Side chains at the interface of a nanobody and a DUF3617 protein

An isoleucine sits on a loop of the target, a DUF3617 family protein from Cereibacter, with several side chains of a nanobody binder gathered around it. Nearby lie a leucine-rich surface and a group of acidic residues. Every structure and outcome here is a computed prediction, and none has been tested in the laboratory.

Target sequence: MLRPTLVLLCLVMPALADESPWLGDWAADPDWCAQAGRTGEVPEAPLRITDSEFLGYENRCRITETDPLQILPGAELVLECVAEGESFADARLLVIDAADSMLMLVPGAEPLRLSRCPDGTAAE

Starting nanobody: QLQLVESGGGLVQAGGSLRLSCTASGSTYAMGWFRQGPGKEREFVAVIIRKSGLTYYVDSVKGRFTISRDNAKNTLYLQMNSLKSEDTAVYYCAADPGRDDPNVYWGKGTRVTVSS

In silico complex, binder last:
């Protein structure tokens, strides 16, 4: 009786499957990370990116499409944002250039460098 | 298979300019330039996203190089100004065809040599 049952367990190694390194809390100033509970409420709080939302100061956006870059680590996010009662389409290009550093590019604006907040001690 | 054909490499004096081109055989989501200098690993230079038009550059070339594309010709350009000896490398065009194809496609490279 010969079964490569272990082969199936090796296939579980898709834990190597790509994570989305742009997820989490990101701040233009690392000192702002202490204000993660106030994201969206004050300008000195981190941005928050989840698999469905992009939360920044004075904007709450739903992520309608995530297009991971293949050329380098990052993604383009297609957003539907609400401000002052009106919805509008927007976009972000995110480029991860180090484990705790990301550039965010917005049409018509200069790139913004962001530091990763240590939100997710992976413990909980 | 997406095919990429590069041109425009050559020998140029420091401080000079050169324009690289890369024509793709089909539509692409993103295109970019990478380079590999003598004895070095391949490094990223610049990328442009088709849909948004957003561009991104490695710091060492920002302000000197301009990436652009002509959507009607499926052609990517790299305008290189104020060239330095450190820019000497083989330059590779790269393309991401989009969500239906997870591969990155590469050109054969074009050599740029910057002399003093």
């Amino acid at each position: 009786m010969l079964r490569p049952t272990l082969v199936l367990l090796c296939l579980v190694m898709p834990a190597l499957a790509d994570e989305s390194p742009w997820l989490g809390d990101w701040a233009a100033d690392p000192d702002w990370c202490a204000q993660a509970g106030r994201t969206g409420e004050v300008p000195e709080a981190p941005l928050r990116i989840t698999d469905s939302e992009f939360l920044g100061y004075e904007n709450r956006c739903r992520i309608t499409e995530t297009d991971p870059l293949q050329i380098l680590p990052g993604a383009e996010l297609v957003l539907e944002c609400v401000a002052e009662g009106e919805s509008f389409a927007d976009a972000r290009l995110l480029v991860i250039d180090a484990a705790d550093s990301m550039l965010m590019l917005v049409p018509g604006a200069e790139p913004l460098r962001l530091s990763r907040c240590p939100d997710g001690t992976a413990a909980e | 298979q997406l095919q990429l054909v590069e041109s425009g490499g050559g020998l140029v004096q420091a401080g000079g300019s050169l324009r690289l081109s890369c024509t793709a055989s089909g539509s692409t989501y993103a295109m970019g330039w990478f380079r590999q200098g003598p004895g070095k690993e391949r490094e990223f230079v610049a990328v442009i996203i088709r849909k948004s038009g957003l561009t991104y550059y490695v710091d060492s070339v920002k302000g000197r190089f301009t990436i652009s594309r002509d959507n009607a010709k499926n052609t990517l350009y790299l305008q290189m100004n104020s060239l330095k000896s450190e820019d000497t490398a083989v330059y590779y065009c790269a393309a991401d065809p989009g969500r239906d194809d997870p591969n990155v496609y590469w050109g054969k490279g074009t050599r740029v040599t910057v002399s003093s």

Residues are numbered sequentially along each chain, not by an antibody scheme. That isoleucine is target Ile71, met by binder Phe34, Asp96 and Val104. All mutations are in the binder, and each candidate is compared with the baseline, the best design so far.

What happens when leucine 54 goes to valine and aspartate 96 to threonine, given that Leu54 rests on target Leu93, Leu105, Val106 and Pro107, while Asp96 touches target Ile71 and hydrogen-bonds to the Gln70 backbone? The pair is predicted to destabilize the complex. No reliable pose emerges, so shorter hydrophobic reach and a lost hydrogen bond are only possible causes.

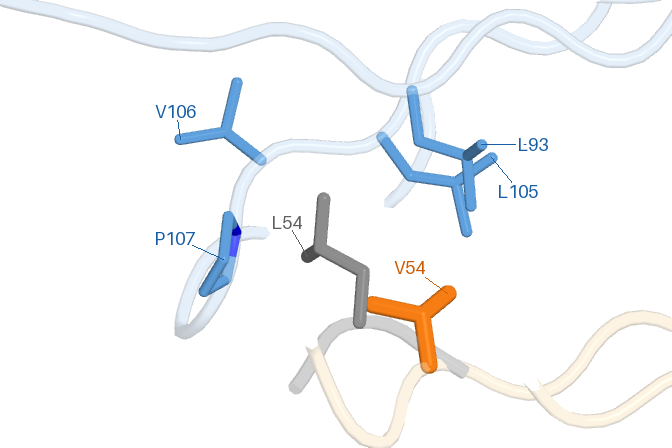
Leucine 54 to valine near target Leu93, Leu105, Val106 and Pro107, with the old side chain gray, the new one orange and target residues blue. Here and below, any dashes link polar atoms that lie close in one sampled model; a bond that most other predictions lack is treated as absent in the text.

Binder Tyr56 lies against target Leu72, Val95 and Leu103, and binder Arg99 bonds to target Asp67 and the Thr66 backbone. How does tyrosine 56 to arginine with arginine 99 to isoleucine fare? It is far inferior by the score, and its placement is uncertain. A charge on a hydrophobic patch could be costly, though the two effects are not separated.

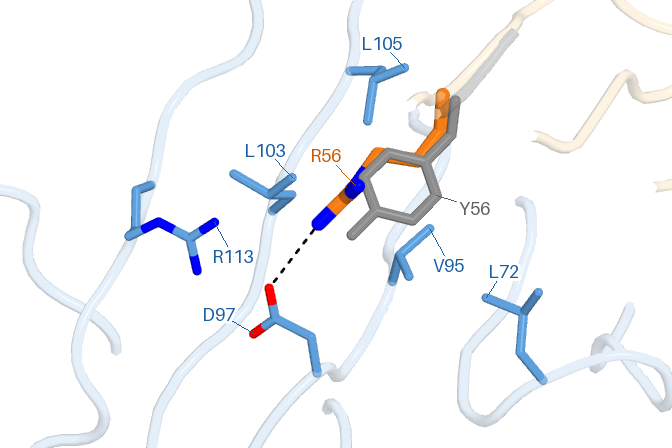
Tyrosine 56 to arginine, with target residues including Leu72, Val95 and Leu103.

What about arginine 99 to lysine alone, at that salt bridge with target Asp67? The score is essentially unchanged, and the baseline stays. Lysine keeps no lasting contact with the target, which suggests that the arginine's bonds contribute little.

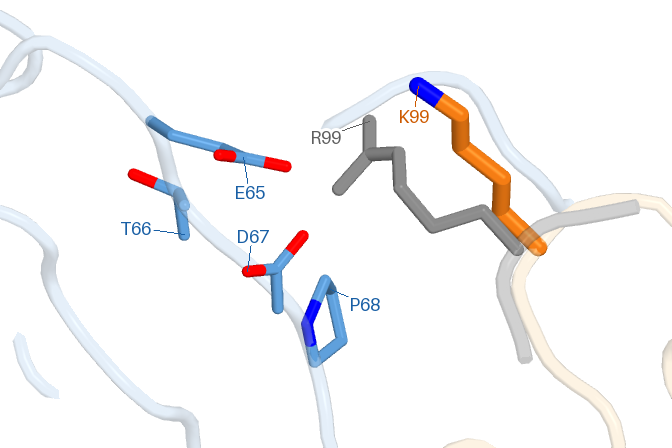
Arginine 99 to lysine beside target Glu65, Thr66, Asp67 and Pro68.

Binder Tyr29 leans on target Asp67 and Leu69 and hydrogen-bonds to Glu76. What does tyrosine 29 to histidine do? It is predicted to stabilize the complex and enters the baseline. Histidine still meets Asp67 and Leu69 but lacks the hydrogen bond. The contacts do not explain the gain, although a smaller ring may fit more easily.

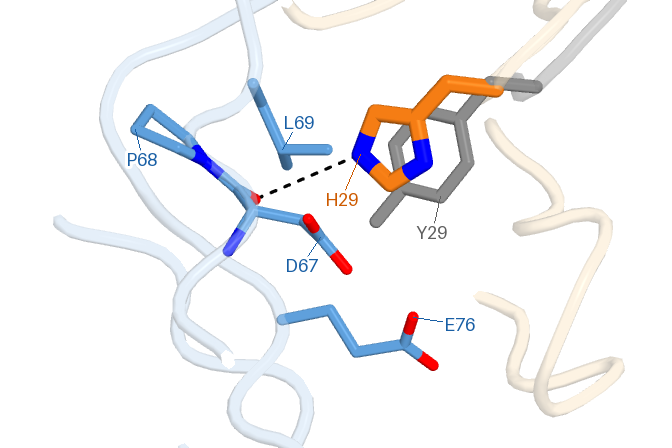
Tyrosine 29 to histidine beside target Asp67, Pro68, Leu69 and Glu76.

Binder Ser52 hydrogen-bonds to target Glu76, and binder Ala94 grazes target Ile71. What follows from serine 52 to histidine with alanine 94 to tyrosine? The candidate is predicted to destabilize the complex greatly and cannot be placed with confidence. Both mutations put rings where small side chains were, so crowding at either site is plausible.

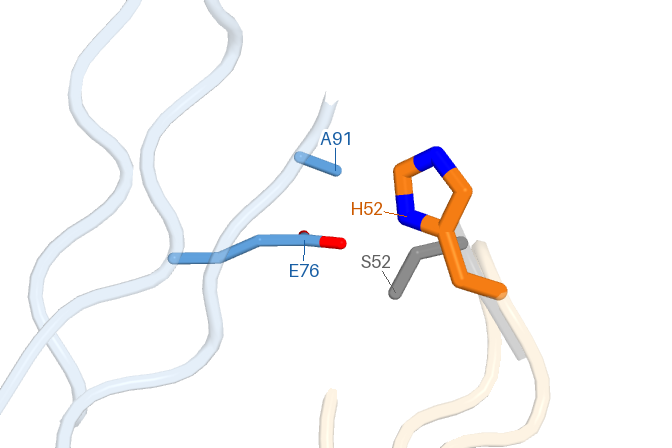
Serine 52 to histidine near target Glu76 and Ala91.

With binder His29 against target Asp67 and Leu69, how does histidine 29 to glutamate compare? By the score it is inferior. Glutamate holds no consistent contact, probably because it lacks the ring that tyrosine and histidine offer and brings a negative charge toward target Asp67 and Glu76.

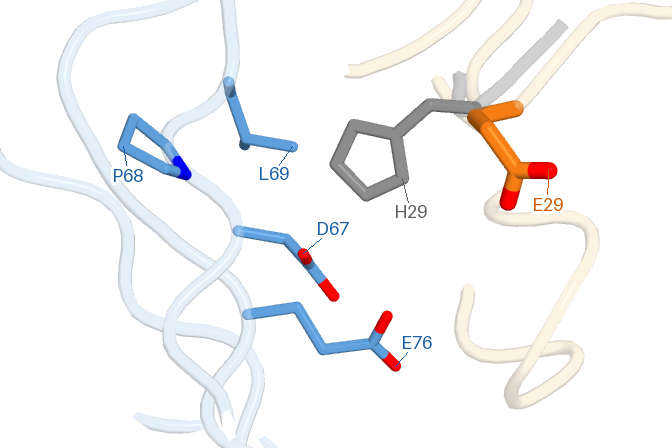
Histidine 29 to glutamate beside target Asp67, Pro68, Leu69 and Glu76.

Binder Gly32 only brushes target Ile71. What is the effect of glycine 32 to methionine? This candidate is far inferior by the score. Binder Met32 and Trp106 now press on Ile71 and binder Asp96 gains a hydrogen bond to target Gln70, but binder Tyr56 leaves target Leu72. The added bulk seems to shift the binder out of a better fit.

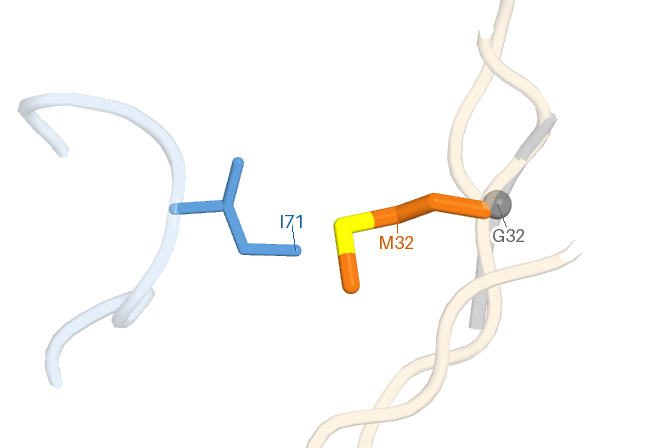
Glycine 32 to methionine next to target Ile71.

How does methionine 31 to valine with arginine 99 to serine fare, where Met31 skims target Ile71 and Arg99 pairs with target Asp67? It is predicted to destabilize the complex. Val31 still skims Ile71, and Ser99 has no regular partner. Binder Tyr56 loses target Leu105 and binder Val104 loses Ile71, so the cost may be indirect.

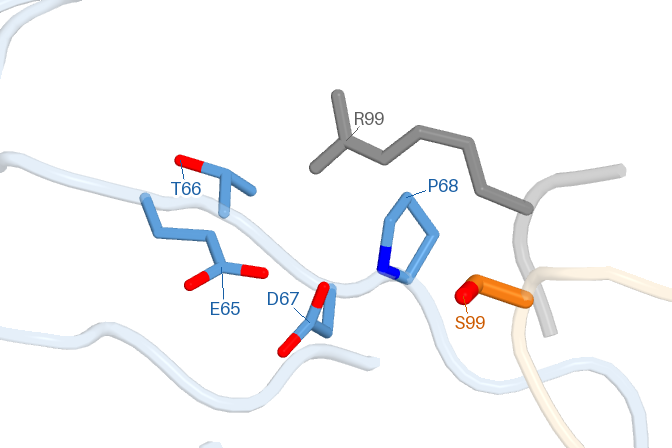
Arginine 99 to serine beside target Glu65, Thr66, Asp67 and Pro68.

What if methionine 31 to leucine, at the edge of target Ile71, accompanies serine 52 to asparagine, at the hydrogen bond to target Glu76? The result is inferior by the score. Both contacts survive, so they leave the decline unexplained, and neither mutation can be singled out.

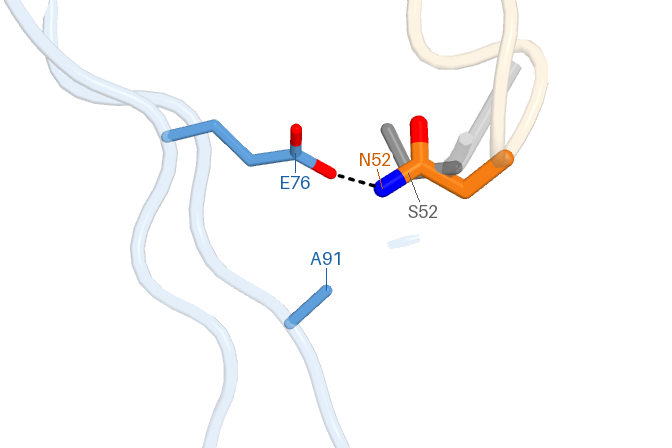
Serine 52 to asparagine near target Glu76 and Ala91.

In the baseline, binder Leu54 nestles among target Arg92, Leu93, Leu105, Val106 and Pro107. What comes of leucine 54 to alanine? It is predicted to destabilize the complex severely. Alanine keeps only a faint touch on Leu93, and binder Tyr56 loses target Leu72. A methyl group is apparently too small to cover this largely hydrophobic surface.

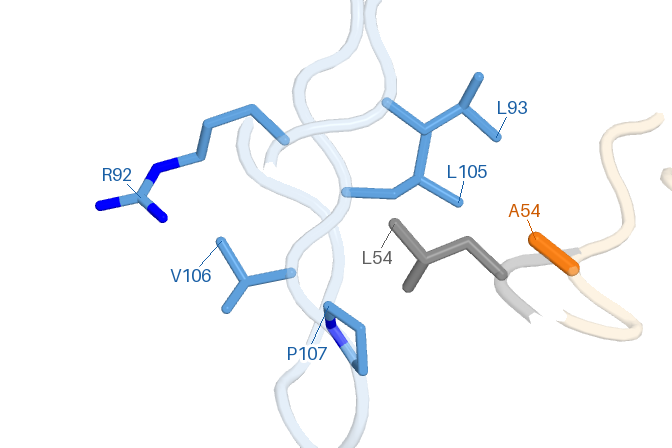
Leucine 54 to alanine among target Arg92, Leu93, Leu105, Val106 and Pro107.

Binder Thr55 just reaches target Leu93 and Leu105, and binder Pro102 just reaches target Gln70. How does threonine 55 to alanine with proline 102 to threonine compare? It is superior by the score, and both mutations are carried forward. Ala55 remains marginal, while Thr102 settles against Gln70. That closer contact may help, but the credit belongs to the pair.

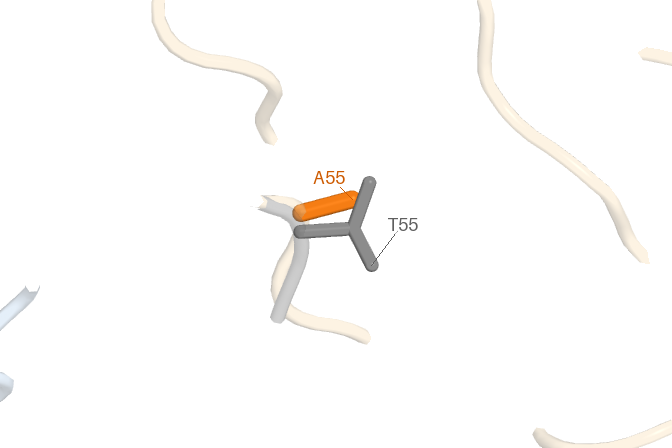
Threonine 55 to alanine, with no target residue close enough to draw.

What does glycine 32 to isoleucine do, where the glycine lightly touches target Ile71? The candidate is far inferior by the score and has no dependable pose. Together with the methionine result, this suggests that the position has no room for a large side chain.

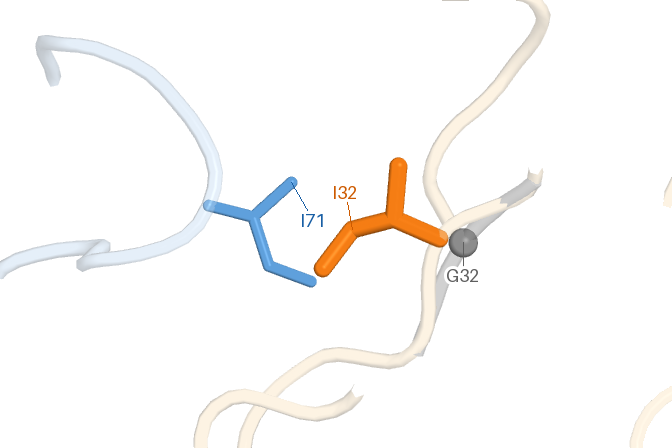
Glycine 32 to isoleucine next to target Ile71, with the variant laid onto the earlier design's pose.

Binder Ile49 sits against target Glu76 and Leu93. What happens with isoleucine 49 to leucine? The mutation is predicted to stabilize the complex and joins the baseline. Leucine keeps both partners, while binder His29 gains target Glu76 and binder Leu54 gains target Ala91 and Arg92. Moving the side chain's branch point may let its neighbors settle closer.

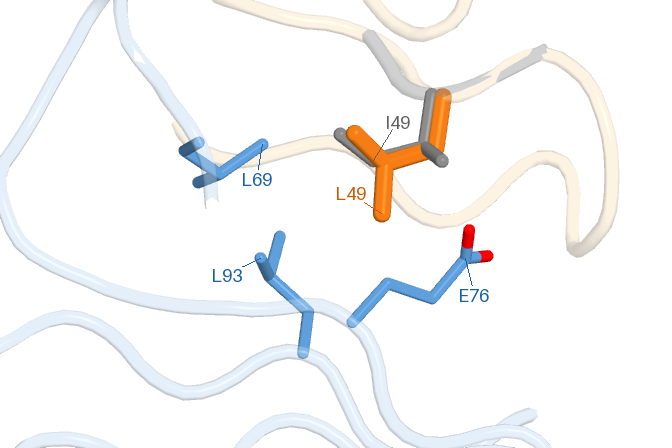
Isoleucine 49 to leucine near target Leu69, Glu76 and Leu93.

With binder Leu49 on target Glu76 and Leu93, and binder Ala55 grazing target Leu93 and Leu105, what follows from leucine 49 to tyrosine and alanine 55 to valine? Together they are predicted to destabilize the complex greatly. Tyr49 meets target Leu69 and Leu93, Val55 stays peripheral, and binder His29 loses target Leu69, Glu76 and a hydrogen bond to the Asp67 backbone. The tyrosine may displace the histidine, though it is not tested alone.

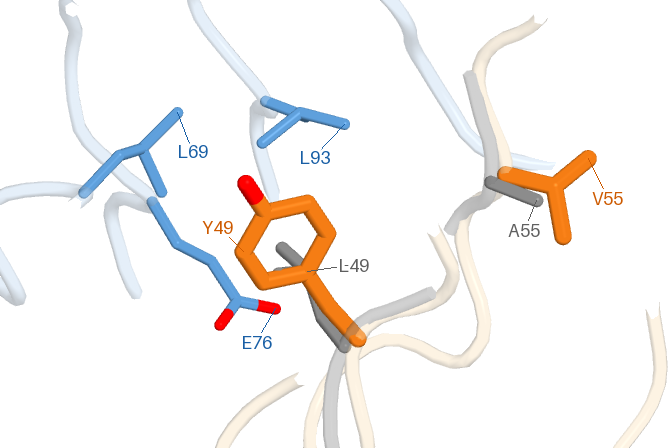
Leucine 49 to tyrosine and alanine 55 to valine, with target Leu69, Glu76 and Leu93.

How does alanine 55 to methionine fare, starting from that same light contact with target Leu93 and Leu105? It is about level by the score, so alanine stays. Methionine touches those leucines just as lightly, suggesting that its extra length lies outside the interface.

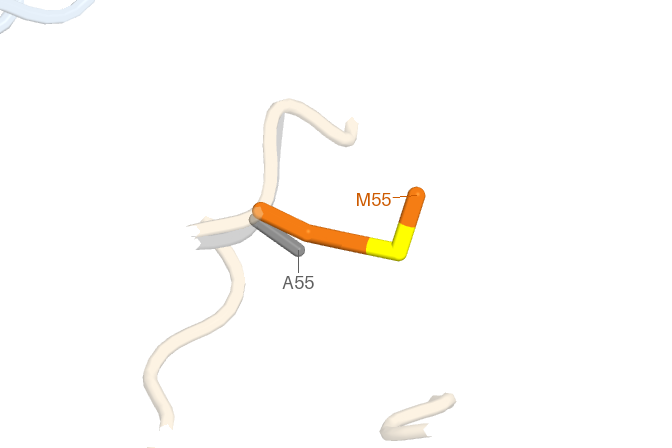
Alanine 55 to methionine, with no target residue near enough to show.

Binder Arg99 now has no persistent target contact, while binder Thr102 rests on target Gln70. What do arginine 99 to lysine and threonine 102 to proline do? Predicted stability is about the same, and the baseline is kept. Lysine finds no steady partner and proline only brushes Gln70, so the closer contact made by threonine appears dispensable.

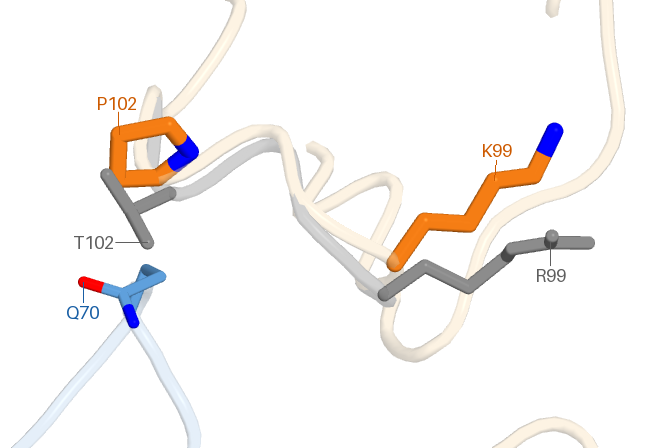
Threonine 102 to proline and arginine 99 to lysine, with target Gln70.

The best design in the series combines tyrosine 29 to histidine, isoleucine 49 to leucine, threonine 55 to alanine and proline 102 to threonine. It is far superior to the start by the score, and its interface is predicted with confidence.

Its sequence: QLQLVESGGGLVQAGGSLRLSCTASGSTHAMGWFRQGPGKEREFVAVILRKSGLAYYVDSVKGRFTISRDNAKNTLYLQMNSLKSEDTAVYYCAADPGRDDTNVYWGKGTRVTVSS

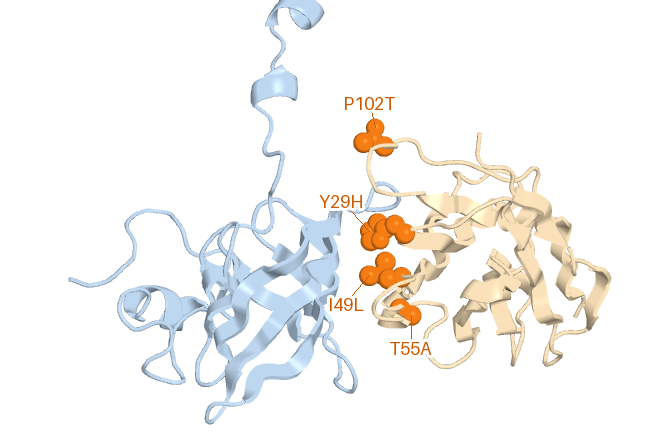
The whole final complex, with the target pale blue, the binder pale orange and side chains that differ from the start as orange spheres.

The predictions favor a binder that surrounds target Ile71 with Phe34, Val47, Asp96 and Val104, with Asp96 also bonding to the backbone of target Gln70. They favor substantial nonpolar side chains over the target's leucines: binder Leu49 on Leu93, binder Leu54 across Leu93 and Leu105 through Pro107, and the rings of binder Phe44 and Tyr56 on Leu72. Polar partners face the acidic residues, with binder His29 against target Asp67 and Glu76, binder Ser52 bonded to Glu76, and binder Lys51 paired with target Glu65 and Asp67. Single mutations support the choices at binder positions 29, 49 and 54, while the others rest on modelled contacts or paired mutations.

Binder position 55 tolerates methionine, and position 99 tolerates lysine. The predictions disfavor bulk in place of binder Gly32, a negative charge at 29 and a very short side chain at 54, and, less certainly, a charge at 56 or rings at 49, 52 and 94.